A two-helix minibinder against GrpE

Our starting design was a 64-residue minibinder, two helices joined by a loop, and it had no reliably predicted way of sitting on its target. That target was the protein GrpE from Desulfovibrionaceae. All the structures and all the shifts in binding that follow were computed, not measured.

The target: MPGKKDNLEMNEEENVAPEADEAAANEMTLSEDELKALCLEHICSTCDVMEQAKEDRLRAMADSENFKKRLSRETDELKKFAAENILSDLLPILDNLDLALNHAKDLEACKDFVMGVDMTRKLFLETLSRHGLEAVGKPGEDFDPNFHEAMGMAQVAELADGSVAQVMQRGYVLKGRIIRPAKVMVNKLT

The starting binder: GRSDRRRDRREEFLEEAFRAAEALAEVLPQDMEQNGDADPDLVEEIRQLMAAFRMFLDSFARRS

Folding the sequences together gives this model.
């Protein structure tokens, strides 16, 4: 007899069991996944959102490339700047060697020691030249305010008027950048 | 006279050479350690020159 109800049974289960496959054509009950699938299939190929996403991706790739180039330039400048700091601290040492050798000019009693100091200085300058450091300041060269600091005037008849007459302190340039100018006396024959 | 003047120039030369050696020993290694990662080839060449100069000075000090 009637332990079972025909009630509710088929209609309720039919309604309660949202069989998304066949019900997907029902506009009022589309799931989020069904909406995404329909959007991708029918809209996204001409969609402003997809076009904007493509543009954003291309812009991000271009920005990444530009950022890499900027970092590379900044890294190269940091390497150059670090070498400049080391070389700037080395310059007083080179000055002391220059000063020592000037005092020992023609000093025969210490010839072997003077020669060893002079060789050390030359090895330093040669090594640093391979790394882009060049000395400036030589008697007879043209005076250039970018590379020389005039300390006064001198008269050396053998040299051109307005040239460097005497070098009081050697200057240095690193890869085209002036680390310090040479301190010189300018030749004035008039 | 003349022997005094020659001895004075020799002493000034030695003082300035030792001053350069002190600067190599005290100032430059600290700066090279702080900045050396940026240019390790330069730092290594400078260390070799410093070592050669120190060996030369030690050789001279043993004679005197």

Step 1. Glu16Gln, it seemed, left predicted affinity for the target where it was. The change removed a negative charge from the binder's first helix while keeping the side chain's size. Neither version had a dependable placement, so there were no contacts to compare, and we kept the starting design.

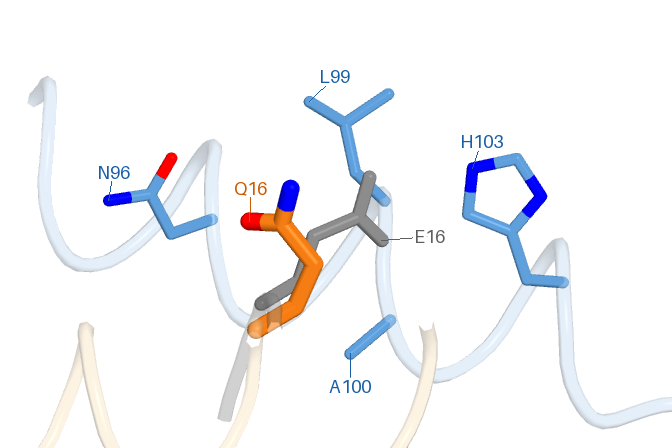
Glu16Gln near target Asn96, Leu99, Ala100 and His103, with the old side chain in gray, the new one in orange and the target's residues in blue. In every panel, a dashed line is a polar contact in that particular model; only those that persist from model to model count as bonds in the text.

Step 2. Ala23Met/Phe60Leu: essentially no change in predicted binding. A small side chain grew on the first helix, and an aromatic ring left the second. The binder's position remained uncertain, and we dropped both changes.

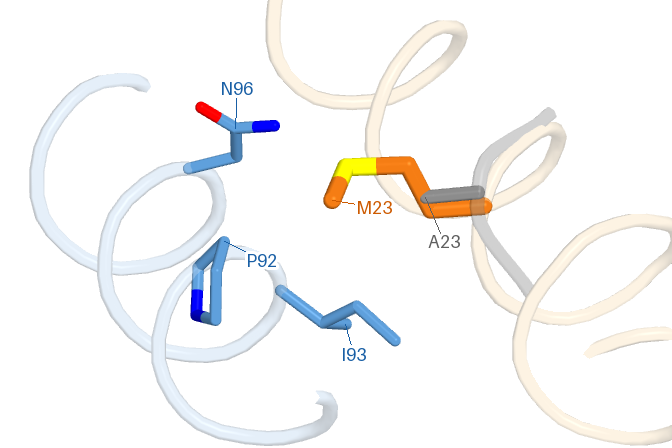
Ala23Met beside target Pro92, Ile93 and Asn96.

Step 3. For Asp41Glu/Glu45Leu, the computed verdict was that binding worsened. On the second helix, one acid became longer and another gave way to a hydrophobic side chain. Without a trustworthy pose, contacts could not explain the decline, and the starting design stayed.

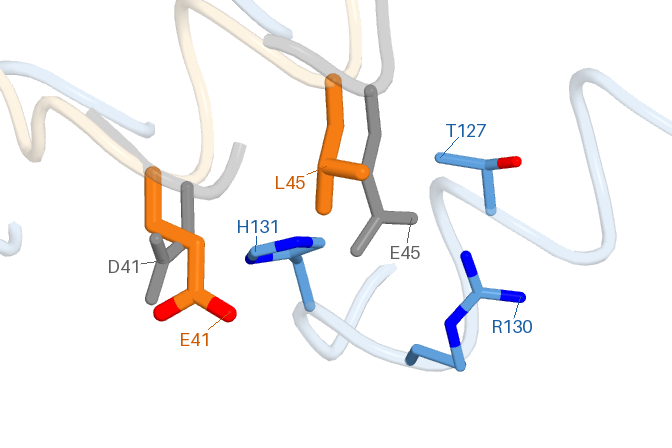
Asp41Glu/Glu45Leu, shown with target Thr127, Arg130 and His131.

Step 4. Arg10Trp/Phe60Tyr came out as roughly affinity-neutral in the prediction. A bulky ring replaced a positive charge on the first helix, and the ring on the second gained a hydroxyl. The binder still did not settle, so we left these behind too.

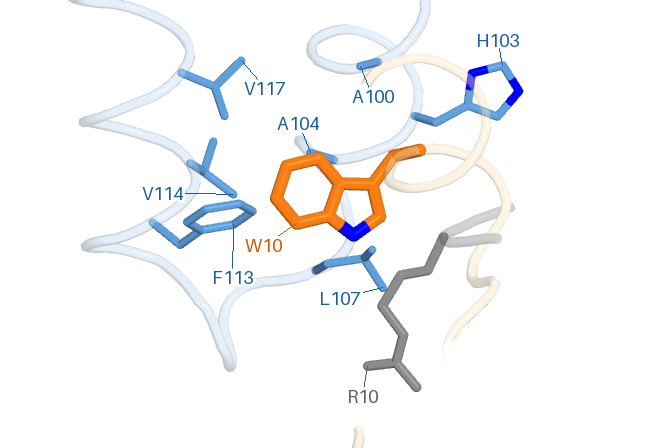
Arg10Trp among target Ala100, His103, Ala104, Leu107 and Phe113, with the old binder overlaid on the new pose.

Step 5. As far as predicted binding went, Ala20Ile was beneficial. The binder now took up a credible position, with Ile20, midway along its first helix, resting against target Asn96 and Leu97. The larger, branched side chain probably supplied a hydrophobic foothold that alanine was too short to offer. This became the best design so far.

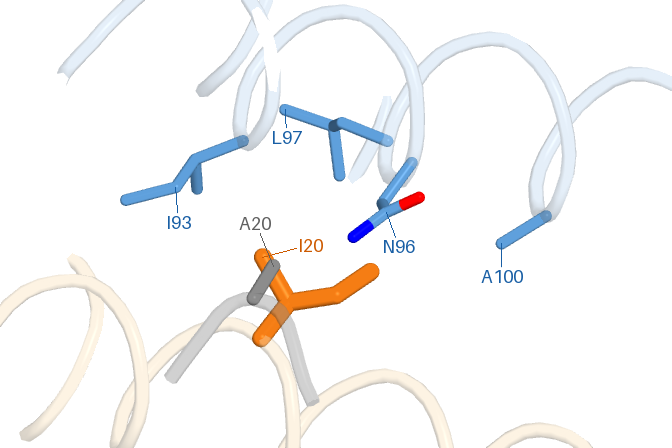
Ala20Ile facing target Ile93, Asn96, Leu97 and Ala100.

Step 6. Leu28Tyr appeared to lower modelled affinity. Leu28, late in the first helix, had lain against target Asp89 and Leu90, and with tyrosine there the pose became uncertain. Perhaps a rigid ring with a polar tip could not fit where leucine did. We kept leucine.

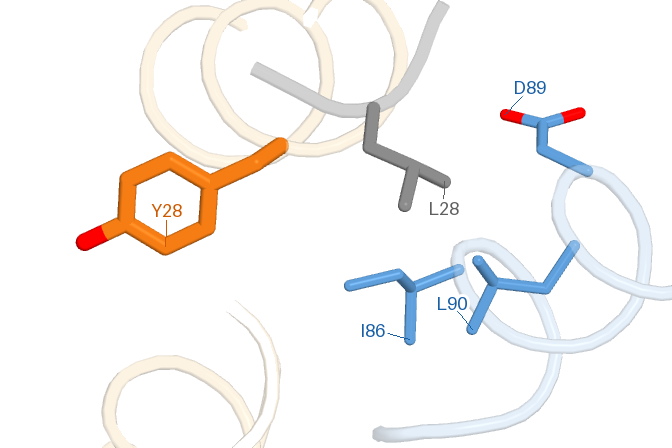
Leu28Tyr next to target Ile86, Asp89 and Leu90.

Step 7. Glu45Met: a far worse binder, by prediction. From the second helix, Glu45 had leaned on target Thr127, formed a salt bridge with Arg130 and hydrogen-bonded to His131. With methionine, which has no carboxylate, the binder could no longer be placed reliably. This polar patch apparently needed the acid, which may also account for step 3. Glutamate stayed.

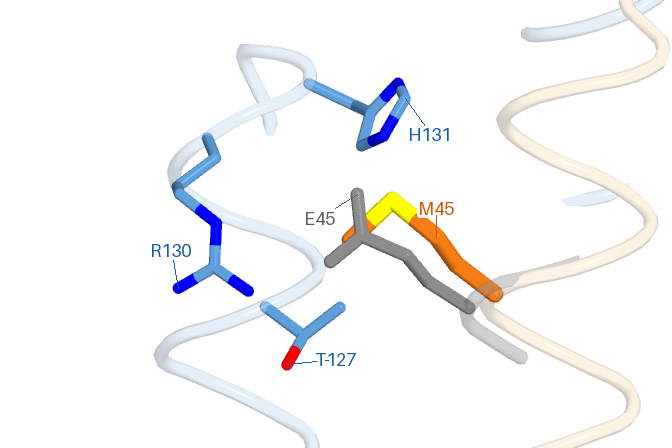
Glu45Met opposite target Thr127, Arg130 and His131.

Step 8. With Glu16Gln/Ile46Leu in the binder, predicted binding improved. Glu16 had only grazed target Ala100, whereas glutamine settled against it. On the second helix, Ile46 had brushed target Ile86, Leu90, Phe124 and Leu128, while leucine, branching farther from the backbone, made firm contact with Phe124. Glu16Gln alone had done little in step 1, but that binder lacked a settled pose, so we could not divide the credit. Both changes entered the best design so far.

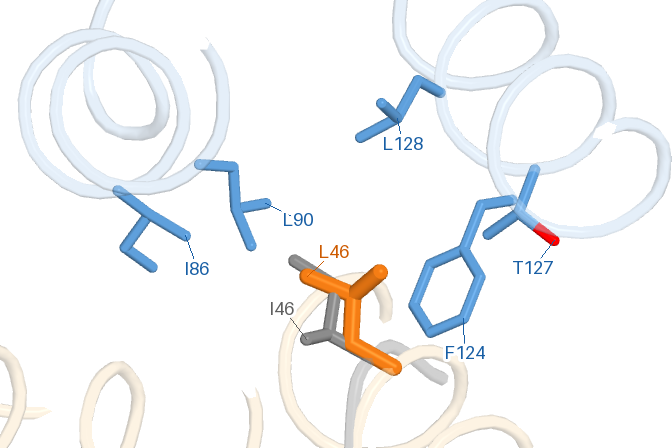
Ile46Leu amid target Ile86, Leu90, Phe124, Thr127 and Leu128.

Step 9. Val27Phe/Asp31Gln was computed to be affinity-reducing. Val27, on the first helix, had touched target Asp89 and Leu90, and phenylalanine reached Ile86 and Ile93 as well. A turn farther on, Gln31 stayed against Ile86 and replaced an acid's close approach to Asp89 with a hydrogen bond. Both looked like gains, so the contacts did not explain this result. We kept neither.

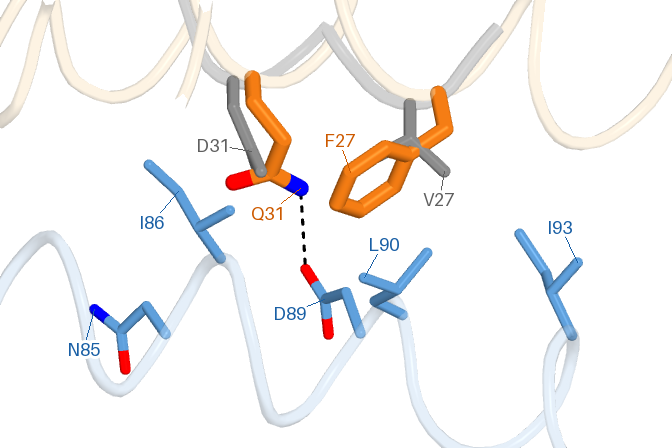
Val27Phe/Asp31Gln alongside target Asn85, Ile86, Asp89, Leu90 and Ile93.

Step 10. Leu49Arg was beneficial for modelled binding. Leu49, on the second helix, had rested on target Leu123, Phe124 and Thr127. Arginine still lay against Leu123 and Phe124, and now hydrogen-bonded to Thr127. Its long stem and polar head presumably suited this border between hydrophobic and polar surface, despite the like charge of target Arg130 nearby. Elsewhere, binder Asn35, Asp39 and Glu45 gained packing against target Ala82, Lys79 and His131 respectively, while Gln16 slipped off Ala100. We carried Arg49 forward.

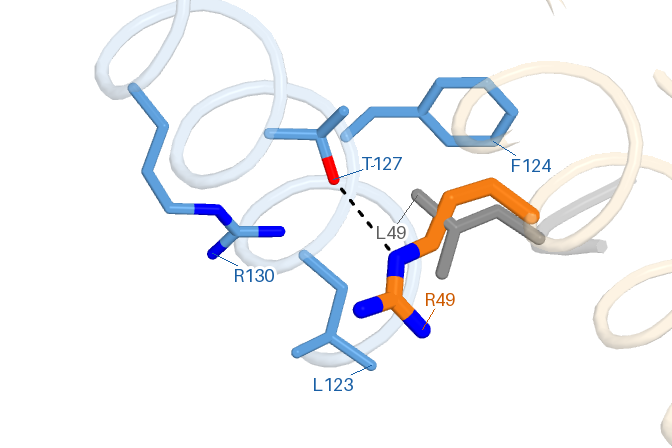
Leu49Arg with target Leu123, Phe124, Thr127 and Arg130.

Step 11. It seemed that Leu24Phe left predicted affinity much lower. Leu24, on the first helix, had nestled against target Ile93 and Phe124, and the ring extended to Leu90 and Leu94 too. But binder Val27, Asp39 and Leu42 lost their hold on target Asp89, Lys79 and Ala83 respectively. The extra bulk may have wedged that end of the binder away, and we retained leucine.

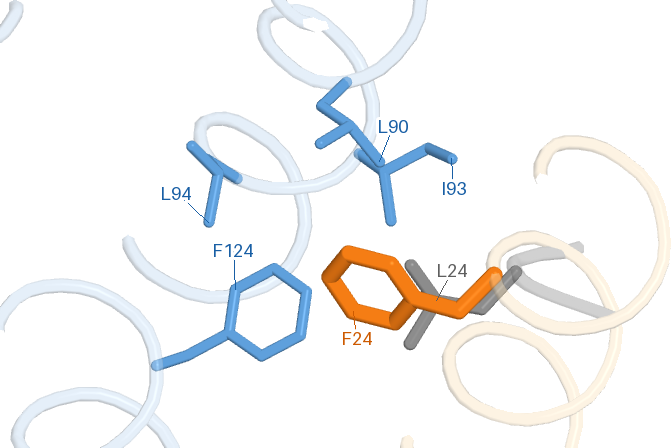
Leu24Phe among target Leu90, Ile93, Leu94 and Phe124.

Step 12. Leu14Tyr/Glu45Ile: a much poorer binder in the model. Leu14, on the first helix, had touched target Phe113, and Glu45 had engaged Thr127, Arg130 and His131. The variant had no convincing placement. Losing the acid could have been enough, given step 7, so we learned little about tyrosine itself. Both changes were discarded.

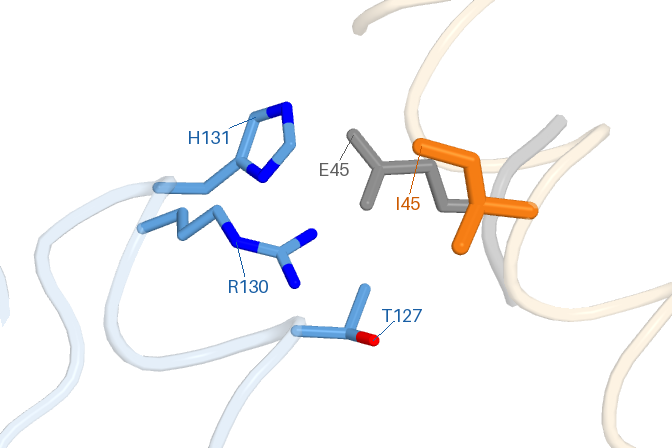
Glu45Ile facing target Thr127, Arg130 and His131.

Step 13. The predicted verdict on Leu24Phe/Phe56Tyr was that binding worsened sharply. Phe24 again added target Leu90 to leucine's contacts, while binder Asn35 and Asp39 came away from target Ala82 and Lys79. On the second helix, Tyr56 stayed against target Phe113 and Gly116 and hydrogen-bonded to the Phe113 backbone, but gave up Val117. Leu24Phe had been very costly alone, so we could say only that tyrosine did not rescue it. The best design so far stood.

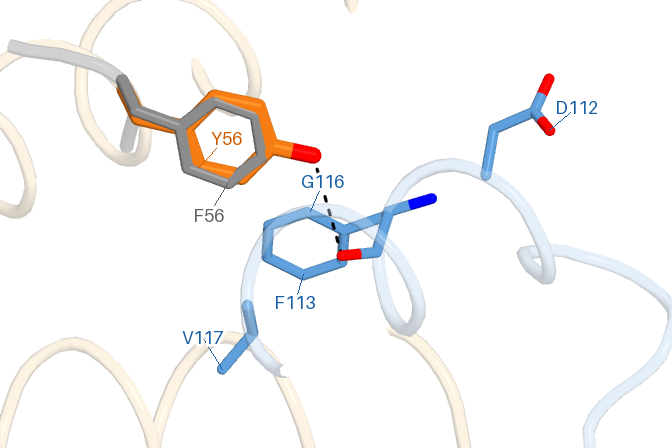
Phe56Tyr beside target Asp112, Phe113, Gly116 and Val117.

Step 14. Leu14Val/Asp39Glu was predicted to be affinity-enhancing. The smaller valine still touched target Phe113, while binder Ala17 gained contact with that ring and Gln16 returned to Ala100. In the loop, Asp39 had rested on target Lys79, whereas glutamate only skimmed Lys79, Ala82, Ala83, His131 and Lys175. Valine may have let the first helix sit closer, or the longer acid may have suited its basic surroundings, but neither was tested alone. We kept both.

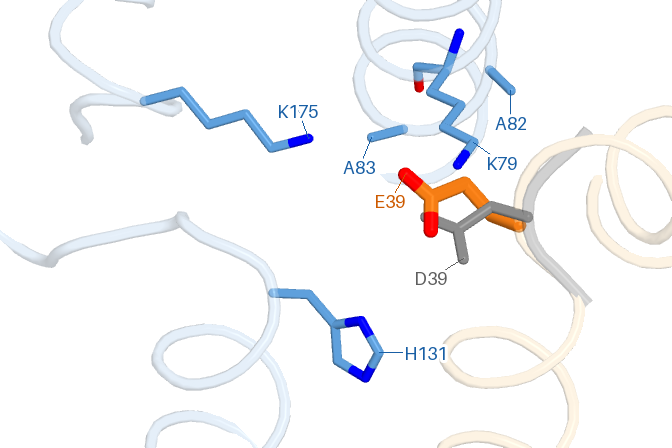
Asp39Glu near target Lys79, Ala82, Ala83, His131 and Lys175.

Step 15. For computed binding, Arg10Leu/Ala17Asn was strongly detrimental. Arg10 had touched target Cys110, and leucine reached Ala100, Ala104 and Phe113 as well. Position 17 left target Phe113 to rest against and hydrogen-bond with Asn96. The pose had shifted: binder Arg6, Arg7 and Glu11 found new contacts, but Arg9 lost its grip on target His103, Asp106 and Leu107. That loss plausibly outweighed the gains, though either change could have caused it. We took neither forward.

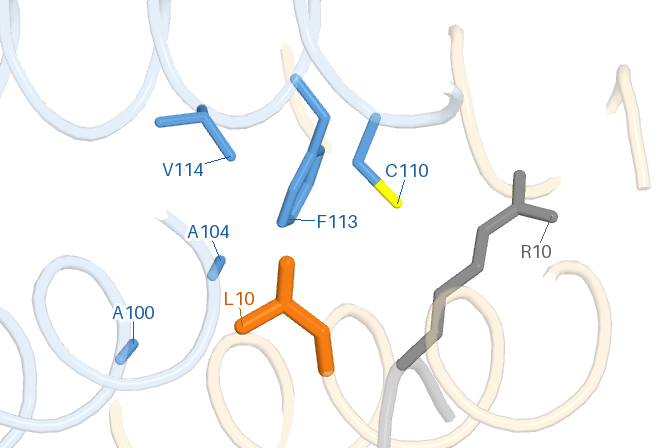
Arg10Leu with target Ala100, Ala104, Cys110, Phe113 and Val114, the old binder overlaid on the new pose.

Step 16. Arg9Glu/Phe60Pro appeared to leave expected affinity far lower. Arg9 had formed a salt bridge with target Asp106, hydrogen-bonded to the His103 backbone and lain against Leu107, while Phe60 had touched Phe113. The variant could not be placed with any assurance. Glutamate would be expected to repel Asp106, and proline to disrupt the end of the second helix, so either might have been responsible. Both were dropped.

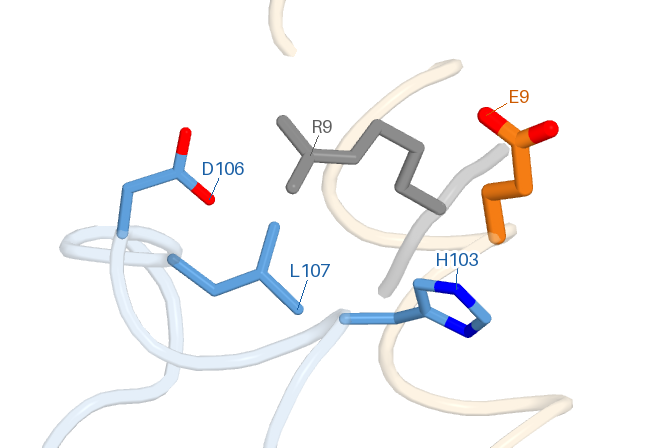
Arg9Glu near target His103, Asp106 and Leu107, with the variant overlaid on the earlier design's pose.

The best design overall came from step 14 and carried Leu14Val/Glu16Gln/Ala20Ile/Asp39Glu/Ile46Leu/Leu49Arg. It was predicted to bind far better than the start, with a confidently modelled interface.

The final binder: GRSDRRRDRREEFVEQAFRIAEALAEVLPQDMEQNGDAEPDLVEELRQRMAAFRMFLDSFARRS

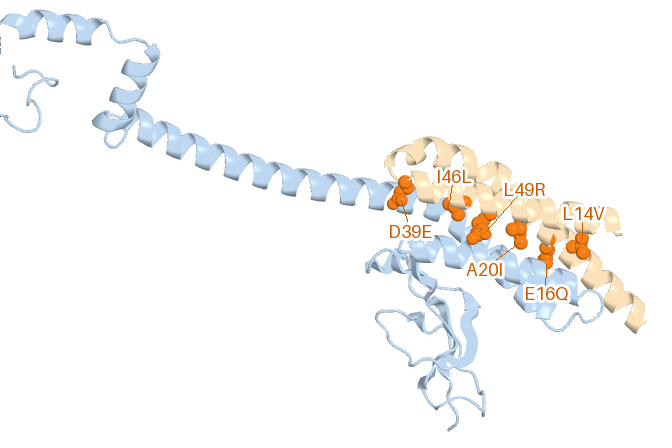
The final complex, with the target in pale blue, the binder in pale orange and the side chains that differ from the start as orange spheres.

So what did this target want? The predictions favored a hydrophobic face spread over both binder helices. Isoleucine at 20 met target Asn96 and Leu97, while Leu24, Leu46 and Met50 gathered around target Phe124. Binder Phe13, Val14, Ala17, Phe56, Leu57 and Phe60 surrounded target Phe113, although their individual contributions were not established.

At the edges, the predictions favored matched polar side chains: glutamate at 45 for target Arg130 and His131, arginine at 49 for Thr127 and, less certainly, arginine at 9 for Asp106. They argued against hydrophobic replacements at 45, phenylalanine at 24 and tyrosine at 28. Extra local contacts were a poor guide when the binder lost its hold elsewhere.